Interviewer: A tryptophan stands out on the helical surface of this target, a polymerase beta nucleotidyltransferase domain-containing protein from Acidobacteriota.

The target sequence: MVPIEELRRVLEDTPGVRLAVVFGSAVRGTARPDSDIDLGVSVEPGTERPSTLEVALARAAGRPVDLVWLDDAPPLLRFEIARDGLVLVARDRHGWADFRARAMIDWWDWAPTARMMHAAMSVRLREEAGHGPA

The starting minibinder, 93 residues long: SLFSPSDYADNPADFAESLYDYLAENVSREFAAEVMDEDLVREFLDMLADIEDEEDEEDFEIYMEAFIEALARRAAKKGVELDAEELKERFLQ

Folding the sequences together gives this model.
């Protein structure tokens, strides 16, 4: 179970945090109880990223937190966050919608190449594992 | 305009058909088919379904503009310029 309120409290007390989103297996309901928590964060434009935030979040959660700065995340990751993420903090009323919109635009622009490469890799992995077509 | 925000959530097939017809007529049947074969339309409709307040016109507009921009970028890769303002007028009210 994700300690939502503990994480939110740290994030709300951290100056400059604009958007914070939990993603990954914890949100999809596939996480083991001791799994790391995946958390995406963005800060206000012109604000330095707090270097101590990841440690503070881990202490509050009682588990490791894998912090991703949303502005540095690649298109596929931002798309997955936009699709499945659980928002903990959104300073701007429309900040989540703006993030999702930009993530979807960038993913859709890039996706034909990425999907082709991903599909080819998945086929090879299934064939090597003996799960190929009957 | 063909749809309001609530109509999109209730009538996804009607939106998809109207979009296909528009793209087939104004770009090509091939492009329209490509758009329908991708997750683009489904992901857009999922975003609209996530709007908590059905009357939140700002979030609806944000998602619609993103969808139109994504369509326009794909058309441009094929050398076709979509009229984004015409699309907004057709699908926004």
């Amino acid at each position: 179970m994700v300690p939502i309120e503990e994480l939110r409290r740290v994030l709300e007390d951290t100056p400059g945090v604009r958007l914070a989103v939990v993603f990954g297996s914890a949100v999809r309901g596939t996480a083991r109880p001791d799994s790391d928590i995946d958390l995406g964060v963005s800060v206000e434009p012109g604000t330095e990223r707090p270097s101590t935030l990841e440690v503070a979040l881990a202490r509050a959660a009682g588990r490791p937190v894998d912090l991703v700065w949303l502005d540095d995340a690649p298109p596929l990751l931002r798309f997955e966050i936009a699709r499945d993420g659980l928002v903990l903090v959104a300073r701007d009323r429309h900040g989540w919608a703006d993030f999702r919109a930009r993530a979807m635009i960038d993913w859709w622009d890039w996706a034909p190449t990425a999907r082709m490469m991903h599909a080819a890799m998945s086929v090879r992995l299934r064939e090597e594992a003996g799960h190929g077509p009957a | 305009s063909l749809f309001s925000p609530s109509d999109y959530a209730d009538n996804p097939a009607d939106f998809a058909e109207s979009l296909y017809d528009y793209l087939a007529e104004n770009v090509s049947r091939e492009f329209a088919a490509e758009v329908m074969d991708e997750d683009l339309v489904r992901e857009f409709l999922d975003m609209l379904a996530d709007i908590e307040d059905e009357e939140d016109e700002e979030d609806f507009e944000i998602y619609m503009e993103a969808f139109i921009e994504a369509l326009a970028r794909r058309a441009a890769k094929k050398g076709v310029e979509l009229d984004a303002e015409e699309l907004k007028e057709r699908f926004l009210q």

How do the two meet?

Designer: Mainly through binder helices 3 and 4, which lie against that tryptophan, W108, and the target stretch from R93 to R115. All structures and outcomes here are computed, with effects on binding inferred from modelled complexes rather than measured.

Interviewer: Each variant is compared with the template, the leading design at that point. Replacements are always in the binder. What about I to T at position 62, Y to W at 63 and R to K at 74?

Designer: In helix 4, I62 touches target H94, A97 and D98, Y63 meets A97 and hydrogen-bonds to R100, and R74 lies against W108, bonding to its backbone. The variant ranks far lower. The model cannot place it reliably, so no single cause emerges.

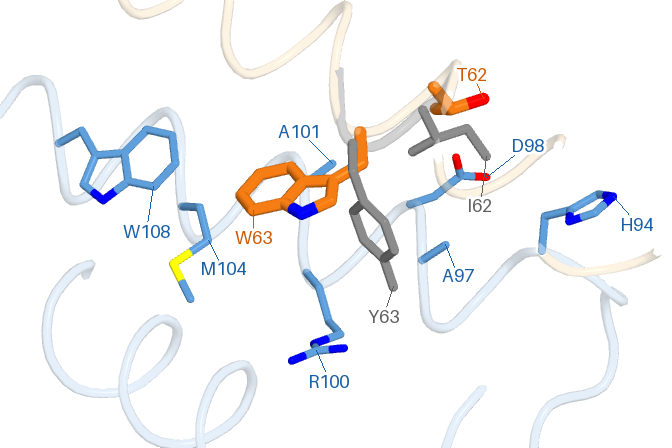
Y to W at 63 and I to T at 62, overlaid on the template's pose near A97 and R100, with old side chains gray, new ones orange and target residues blue. These views use one predicted model apiece and draw its polar contacts as dashes; the text goes by what most predictions agree on, which may be fewer bonds.

Interviewer: And D to A at position 56, I to R at 62, A to F at 70 and K to N at 77?

Designer: Loop residue D56 pairs with target R93, I62 sits by H94, A70 touches W108, and K77 pairs with D109. This variant is less likely to bind, by the model. The pose shifts, R62 pairs with D98 and F70 still meets W108, but A56 and N77 lose contact, which may outweigh the gain.

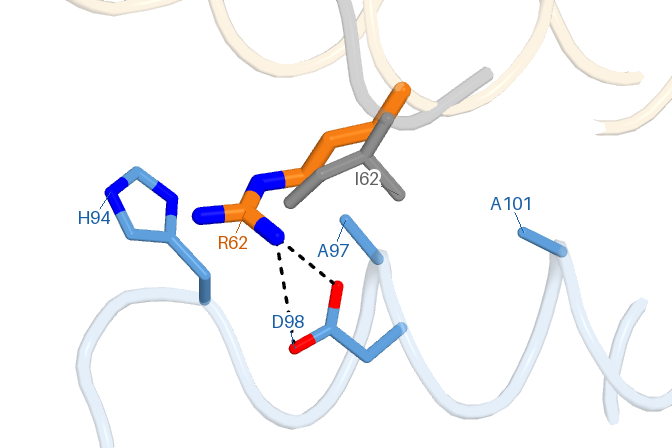
I to R at 62, beside H94, A97 and D98.

Interviewer: What of L to S at position 40, L to M at 48 and Y to V at 63?

Designer: In helix 3, L40 rests on target W108 and L48 has no lasting contact, while Y63 reaches A97 and R100. It ranks lower. In a shifted pose, S40 still touches W108, but V63 only grazes A97 and A101. Valine is probably too short to replace the ring.

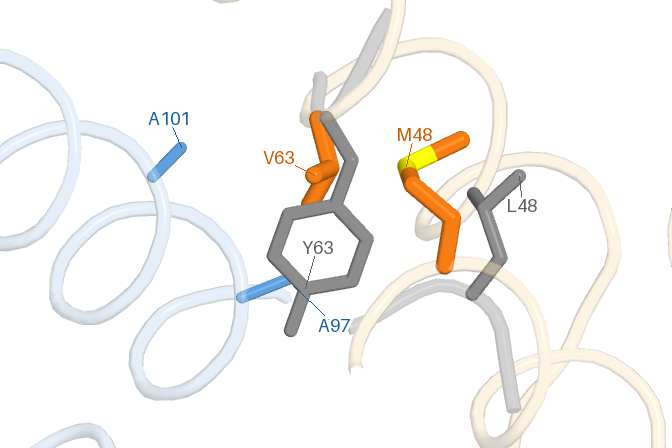
Y to V at 63 and L to M at 48, with A97 and A101 and the old binder overlaid on the new pose.

Interviewer: Take I to Q at position 62, R to M at 74 and K to V at 77.

Designer: I62 covers target A97, while R74 and K77 hydrogen-bond to the backbone of W108 and D109. Binding becomes far less likely, by the model, and no dependable pose appears. Methionine and valine side chains cannot donate those bonds, which may contribute.

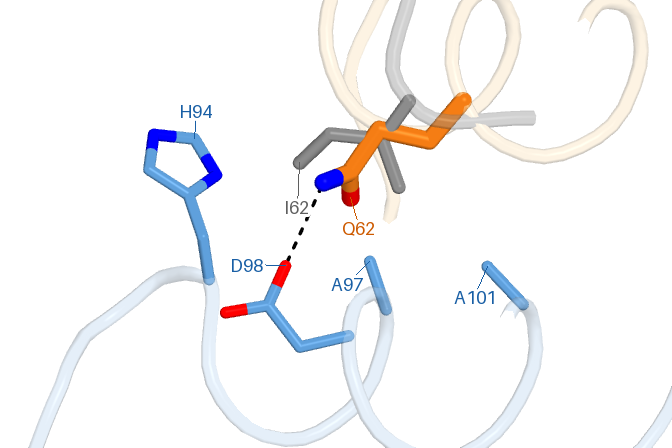
I to Q at 62, near H94, A97 and D98.

Interviewer: And R to V at position 73 alone?

Designer: R73, in helix 4, lies along target I105 and pairs with D109, though close to the positive R102. The variant ranks far lower. V73 loses touch with the target, and binder contacts from D50 to R100, E69 to I105 and K77 to D109 weaken or vanish. Arginine's reach and charge seem to secure this end of the helix.

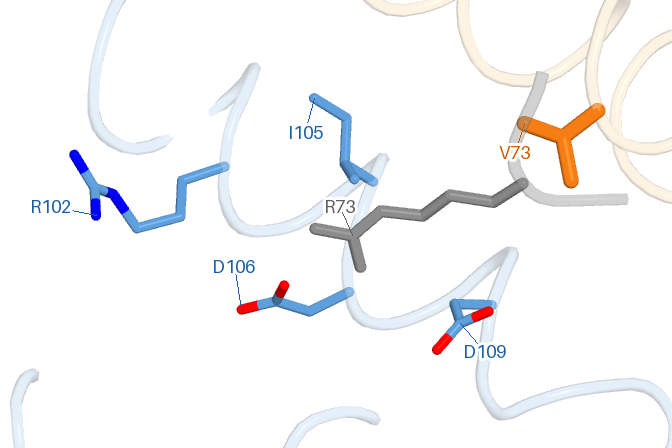
R to V at 73, with R102, I105 and D109.

Interviewer: How about L to Y at position 40, E to K at 58 and Y to Q at 63?

Designer: L40 touches target W108, E58 pairs with R93 and bonds to H94, and Y63 meets R100. Together the replacements rank far lower, with no trustworthy placement. Putting a positive charge near R93 is one plausible cause.

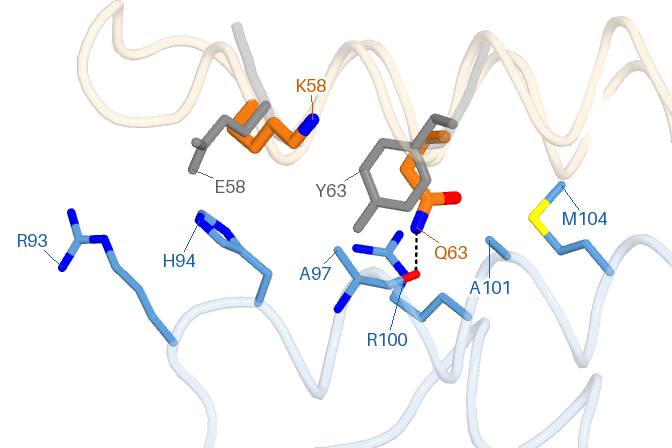
Y to Q at 63 and E to K at 58, near R93, H94 and R100.

Interviewer: Then E to D at position 43, F to Y at 44, D to N at 50 and E to Q at 58?

Designer: E43 contacts target F79 and W108, F44 brushes W108, and D50 and E58 pair with R100 and R93. The rank is essentially unchanged. D43 hydrogen-bonds to W108 and Y44 leans on it, perhaps offsetting the salt bridges lost at 50, 58 and 77.

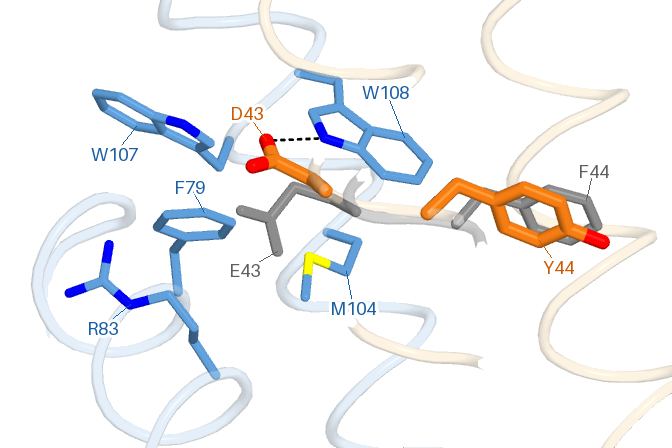
E to D at 43 and F to Y at 44, beside F79 and W108.

Interviewer: Consider E to A at position 43, D to Q at 59, Y to R at 63 and A to V at 70.

Designer: E43 and A70 touch target W108, D59 bonds to H94, and Y63 bonds to R100. By the model, the variant is much less likely to bind, and its position is uncertain. R63 could repel R100, but that replacement is not isolated.

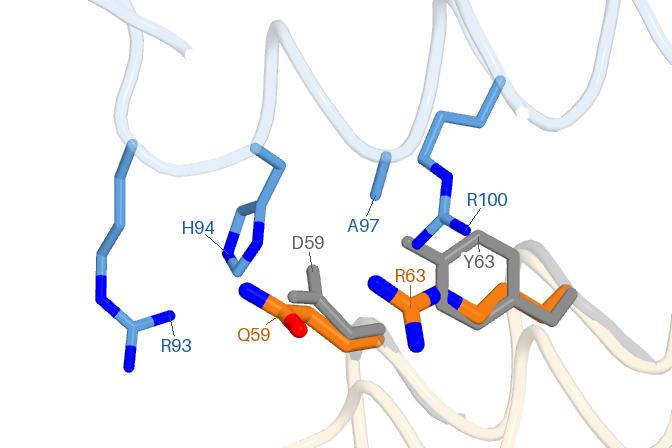
Y to R at 63 and D to Q at 59, overlaid on the template's pose near H94 and R100.

Interviewer: What does E to Q at position 43 do?

Designer: E43 lies against target F79 and W108. The variant ranks about level. Q43 keeps only F79, and binder E58 loses its pairing with R93. Negative charge at 43 appears dispensable here.

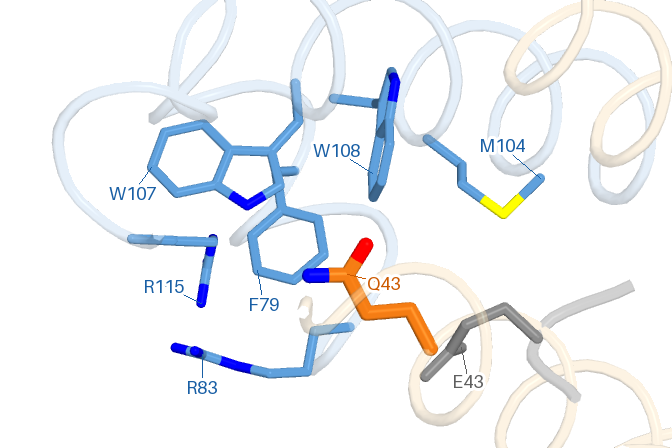
E to Q at 43, near F79 and W108.

Interviewer: And F to H at position 44?

Designer: F44 only skims target W108. The rank falls steeply, and no reliable pose remains. So light a contact does not explain this. Histidine may be too polar for the spot, given that tyrosine's larger ring was tolerated in a combination.

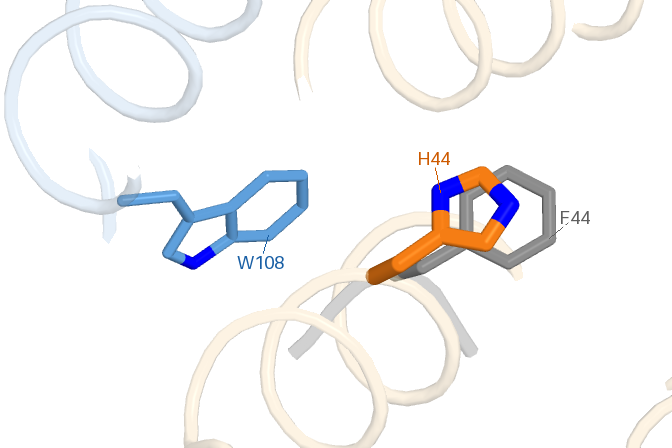
F to H at 44, overlaid on the template's pose beside W108.

Interviewer: What about E to D at position 43 by itself?

Designer: E43, again, meets target F79 and W108. This variant is about as likely to bind, by the model. D43 keeps both and adds a hydrogen bond to W108, while binder K77 lets go of D109, possibly an even trade.

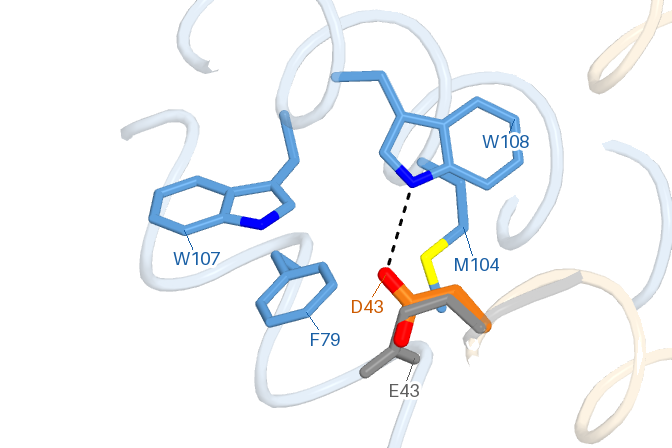
E to D at 43, with F79 and W108 and the old binder overlaid on the new pose.

Interviewer: And F to Y at position 44, Y to V at 63 and R to K at 74?

Designer: F44 and R74 border target W108, and Y63 reaches R100. It ranks far lower and cannot be placed with confidence. Since Y44 was tolerated earlier, the shorter valine and the loss of arginine's flat, bond-donating tip are likelier causes.

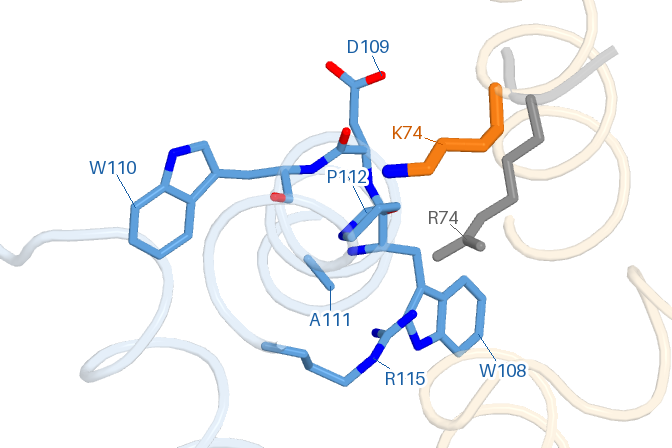
R to K at 74, overlaid on the template's pose near W108 and R115.

Interviewer: What happens with M to F at position 47?

Designer: M47, in helix 3, rests against target R100 and M104. The variant ranks higher and becomes the template. F47 keeps both partners, and its broad, rigid ring probably fills the space better. Binder D39 now pairs with R115 and F44 settles on W108, although the salt bridges from D50 and E58 go.

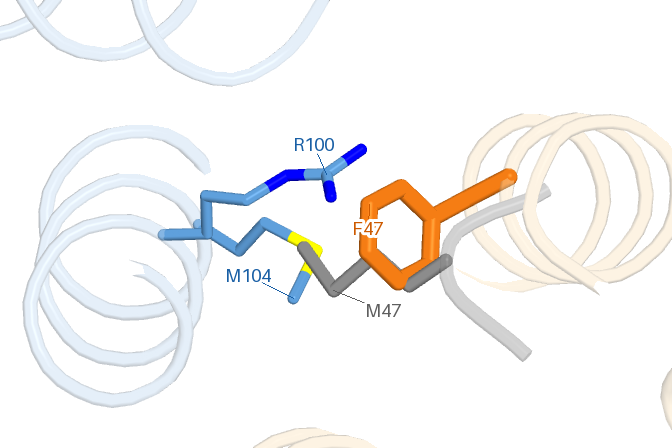
M to F at 47, against R100 and M104.

Interviewer: Now L to K at position 40, F to D at 47 and A to F at 66?

Designer: L40 touches target W108, F47 meets R100 and M104, and A66 sits against A101 and I105. Binding is far less likely, by the model, with no credible pose. Charges at nonpolar contacts, or a ring crowding alanine's space, could be responsible.

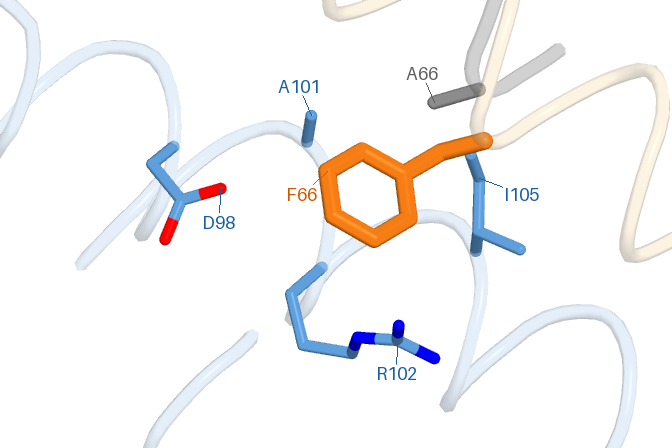
A to F at 66, near A101 and I105.

Interviewer: And D to E at position 10, F to M at 47, E to Y at 55 and I to R at 62?

Designer: D10 has no stable contact, F47 touches target R100 and M104, loop residue E55 pairs with R100, and I62 meets H94 and A97. The variant ranks much lower, its pose unresolved. Removing both the ring and an acid from around R100 may matter.

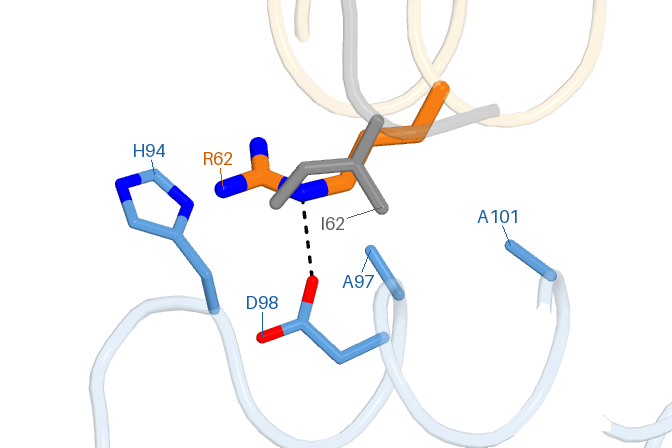
I to R at 62, near H94, A97 and D98.

Interviewer: How about A to S at position 33, L to M at 40 and D to E at 50?

Designer: Of these, only L40 consistently touches the template's target, at W108. The model finds this variant more likely to bind, so it is the new template. S33 makes no contact, M40 keeps W108, and the longer E50 reaches R83 despite the nearby negative D84. Binder F47 gains A82 and R83, and E54 pairs with R100, while some contacts with R93 and H94 fade. Wider coverage around R83 may be the benefit.

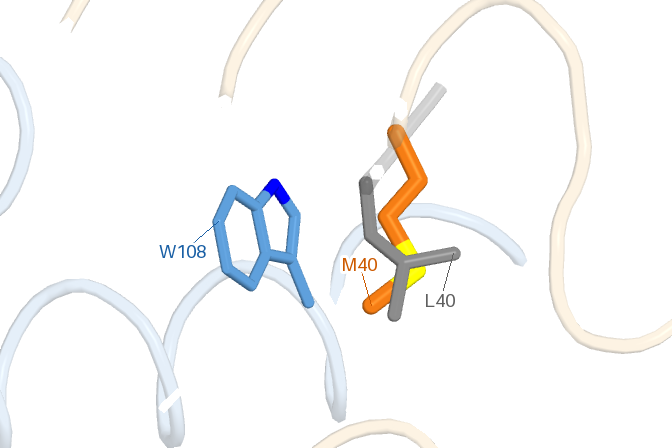
L to M at 40, beside W108.

Interviewer: What of E to N at position 54, E to D at 55, E to K at 61 and Y to V at 63?

Designer: E54 pairs with target R100, E55 and E61 have no steady partner, and Y63 spans A97, R100 and M104. It ranks lower. V63 retains only M104, and the other new residues hold nothing, so weaker engagement of R100 is a likely reason.

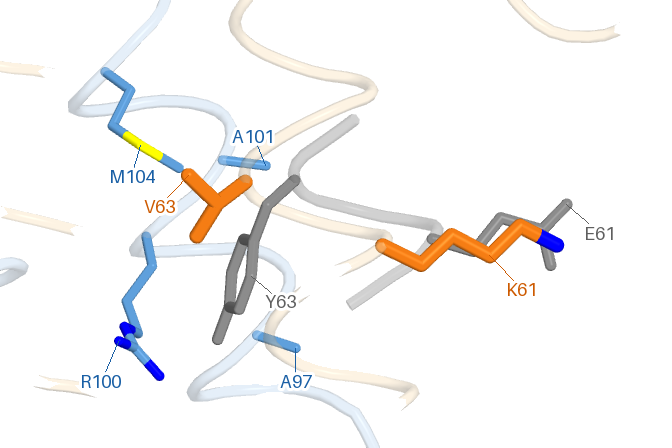
Y to V at 63 and E to K at 61, with A97, R100 and M104.

Interviewer: And R to E at position 29, D to F at 59, I to K at 62 and D to S at 83?

Designer: Binder R29 and D83 lack regular contacts, D59 bonds to target H94, and both D59 and I62 touch A97. This variant ranks higher and takes over as the template. F59 spreads across R93, H94 and A97, while K62 lies along A97 and A101 and pairs with D98. E29 and S83 stay clear. The ring and salt bridge plausibly help, though R62 made that pairing in a lower-ranked variant.

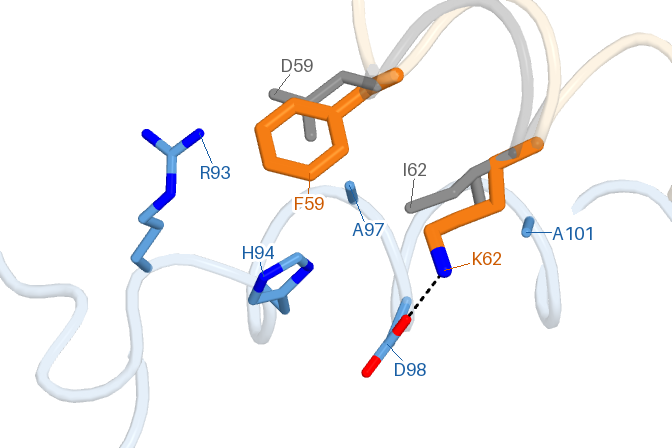
I to K at 62 and D to F at 59, with R93, H94, A97 and D98.

Interviewer: What about F to M at position 47, E to R at 54 and E to Q at 55?

Designer: F47 now touches target F79, A82, R83, R100 and M104, and both glutamates pair with R100. By the model, binding is far less likely. M47 keeps only R83 and M104, Q55 disengages, and R54 puts a like charge near R100. Lost packing and charge reversal probably compound each other.

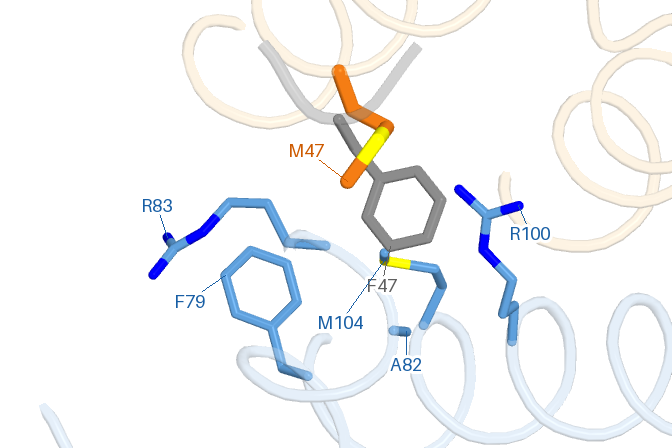
F to M at 47, among F79, A82, R83, R100 and M104.

Interviewer: Which design leads overall?

Designer: The template carrying E29, S33, M40, F47, E50, F59, K62 and S83. It ranks far higher than the start, with a confidently predicted interface.

Its sequence: SLFSPSDYADNPADFAESLYDYLAENVSEEFASEVMDEDMVREFLDFLAEIEDEEDEEFFEKYMEAFIEALARRAAKKGVELSAEELKERFLQ

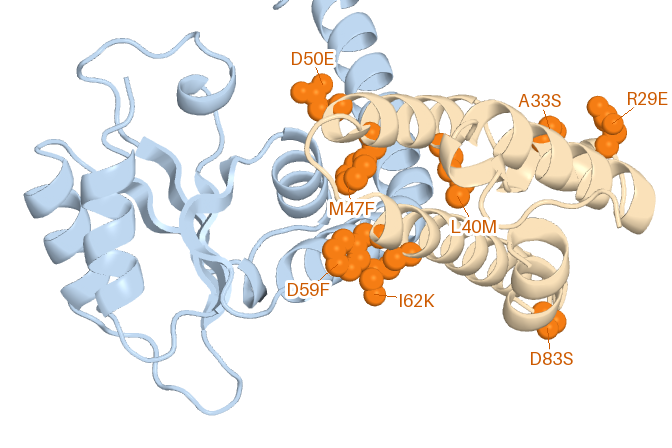
The final complex, with the target pale blue, the binder pale orange and side chains changed from the start as orange spheres.

Interviewer: So what does this target want from a binder?

Designer: The predictions favor an aromatic ring at binder position 47, between target F79, R83, R100 and M104, and a long, positive R73 beside I105. Those preferences, along with avoiding histidine at 44, rest on single replacements. Position 43 tolerates E, D or Q.

Evidence from combinations and contacts favors surrounding target W108 with M40, F44, F67, A70 and R74, keeping Y63 against R100 and M104, and leaving 66 small. It also favors F59 over H94, K62 toward D98, K77 toward D109, and acids at 54 to 56 and 58 facing R100 and R93. They suggest avoiding short side chains at 63 and 73, charges at 40 and 47, and positive residues aimed at those target arginines.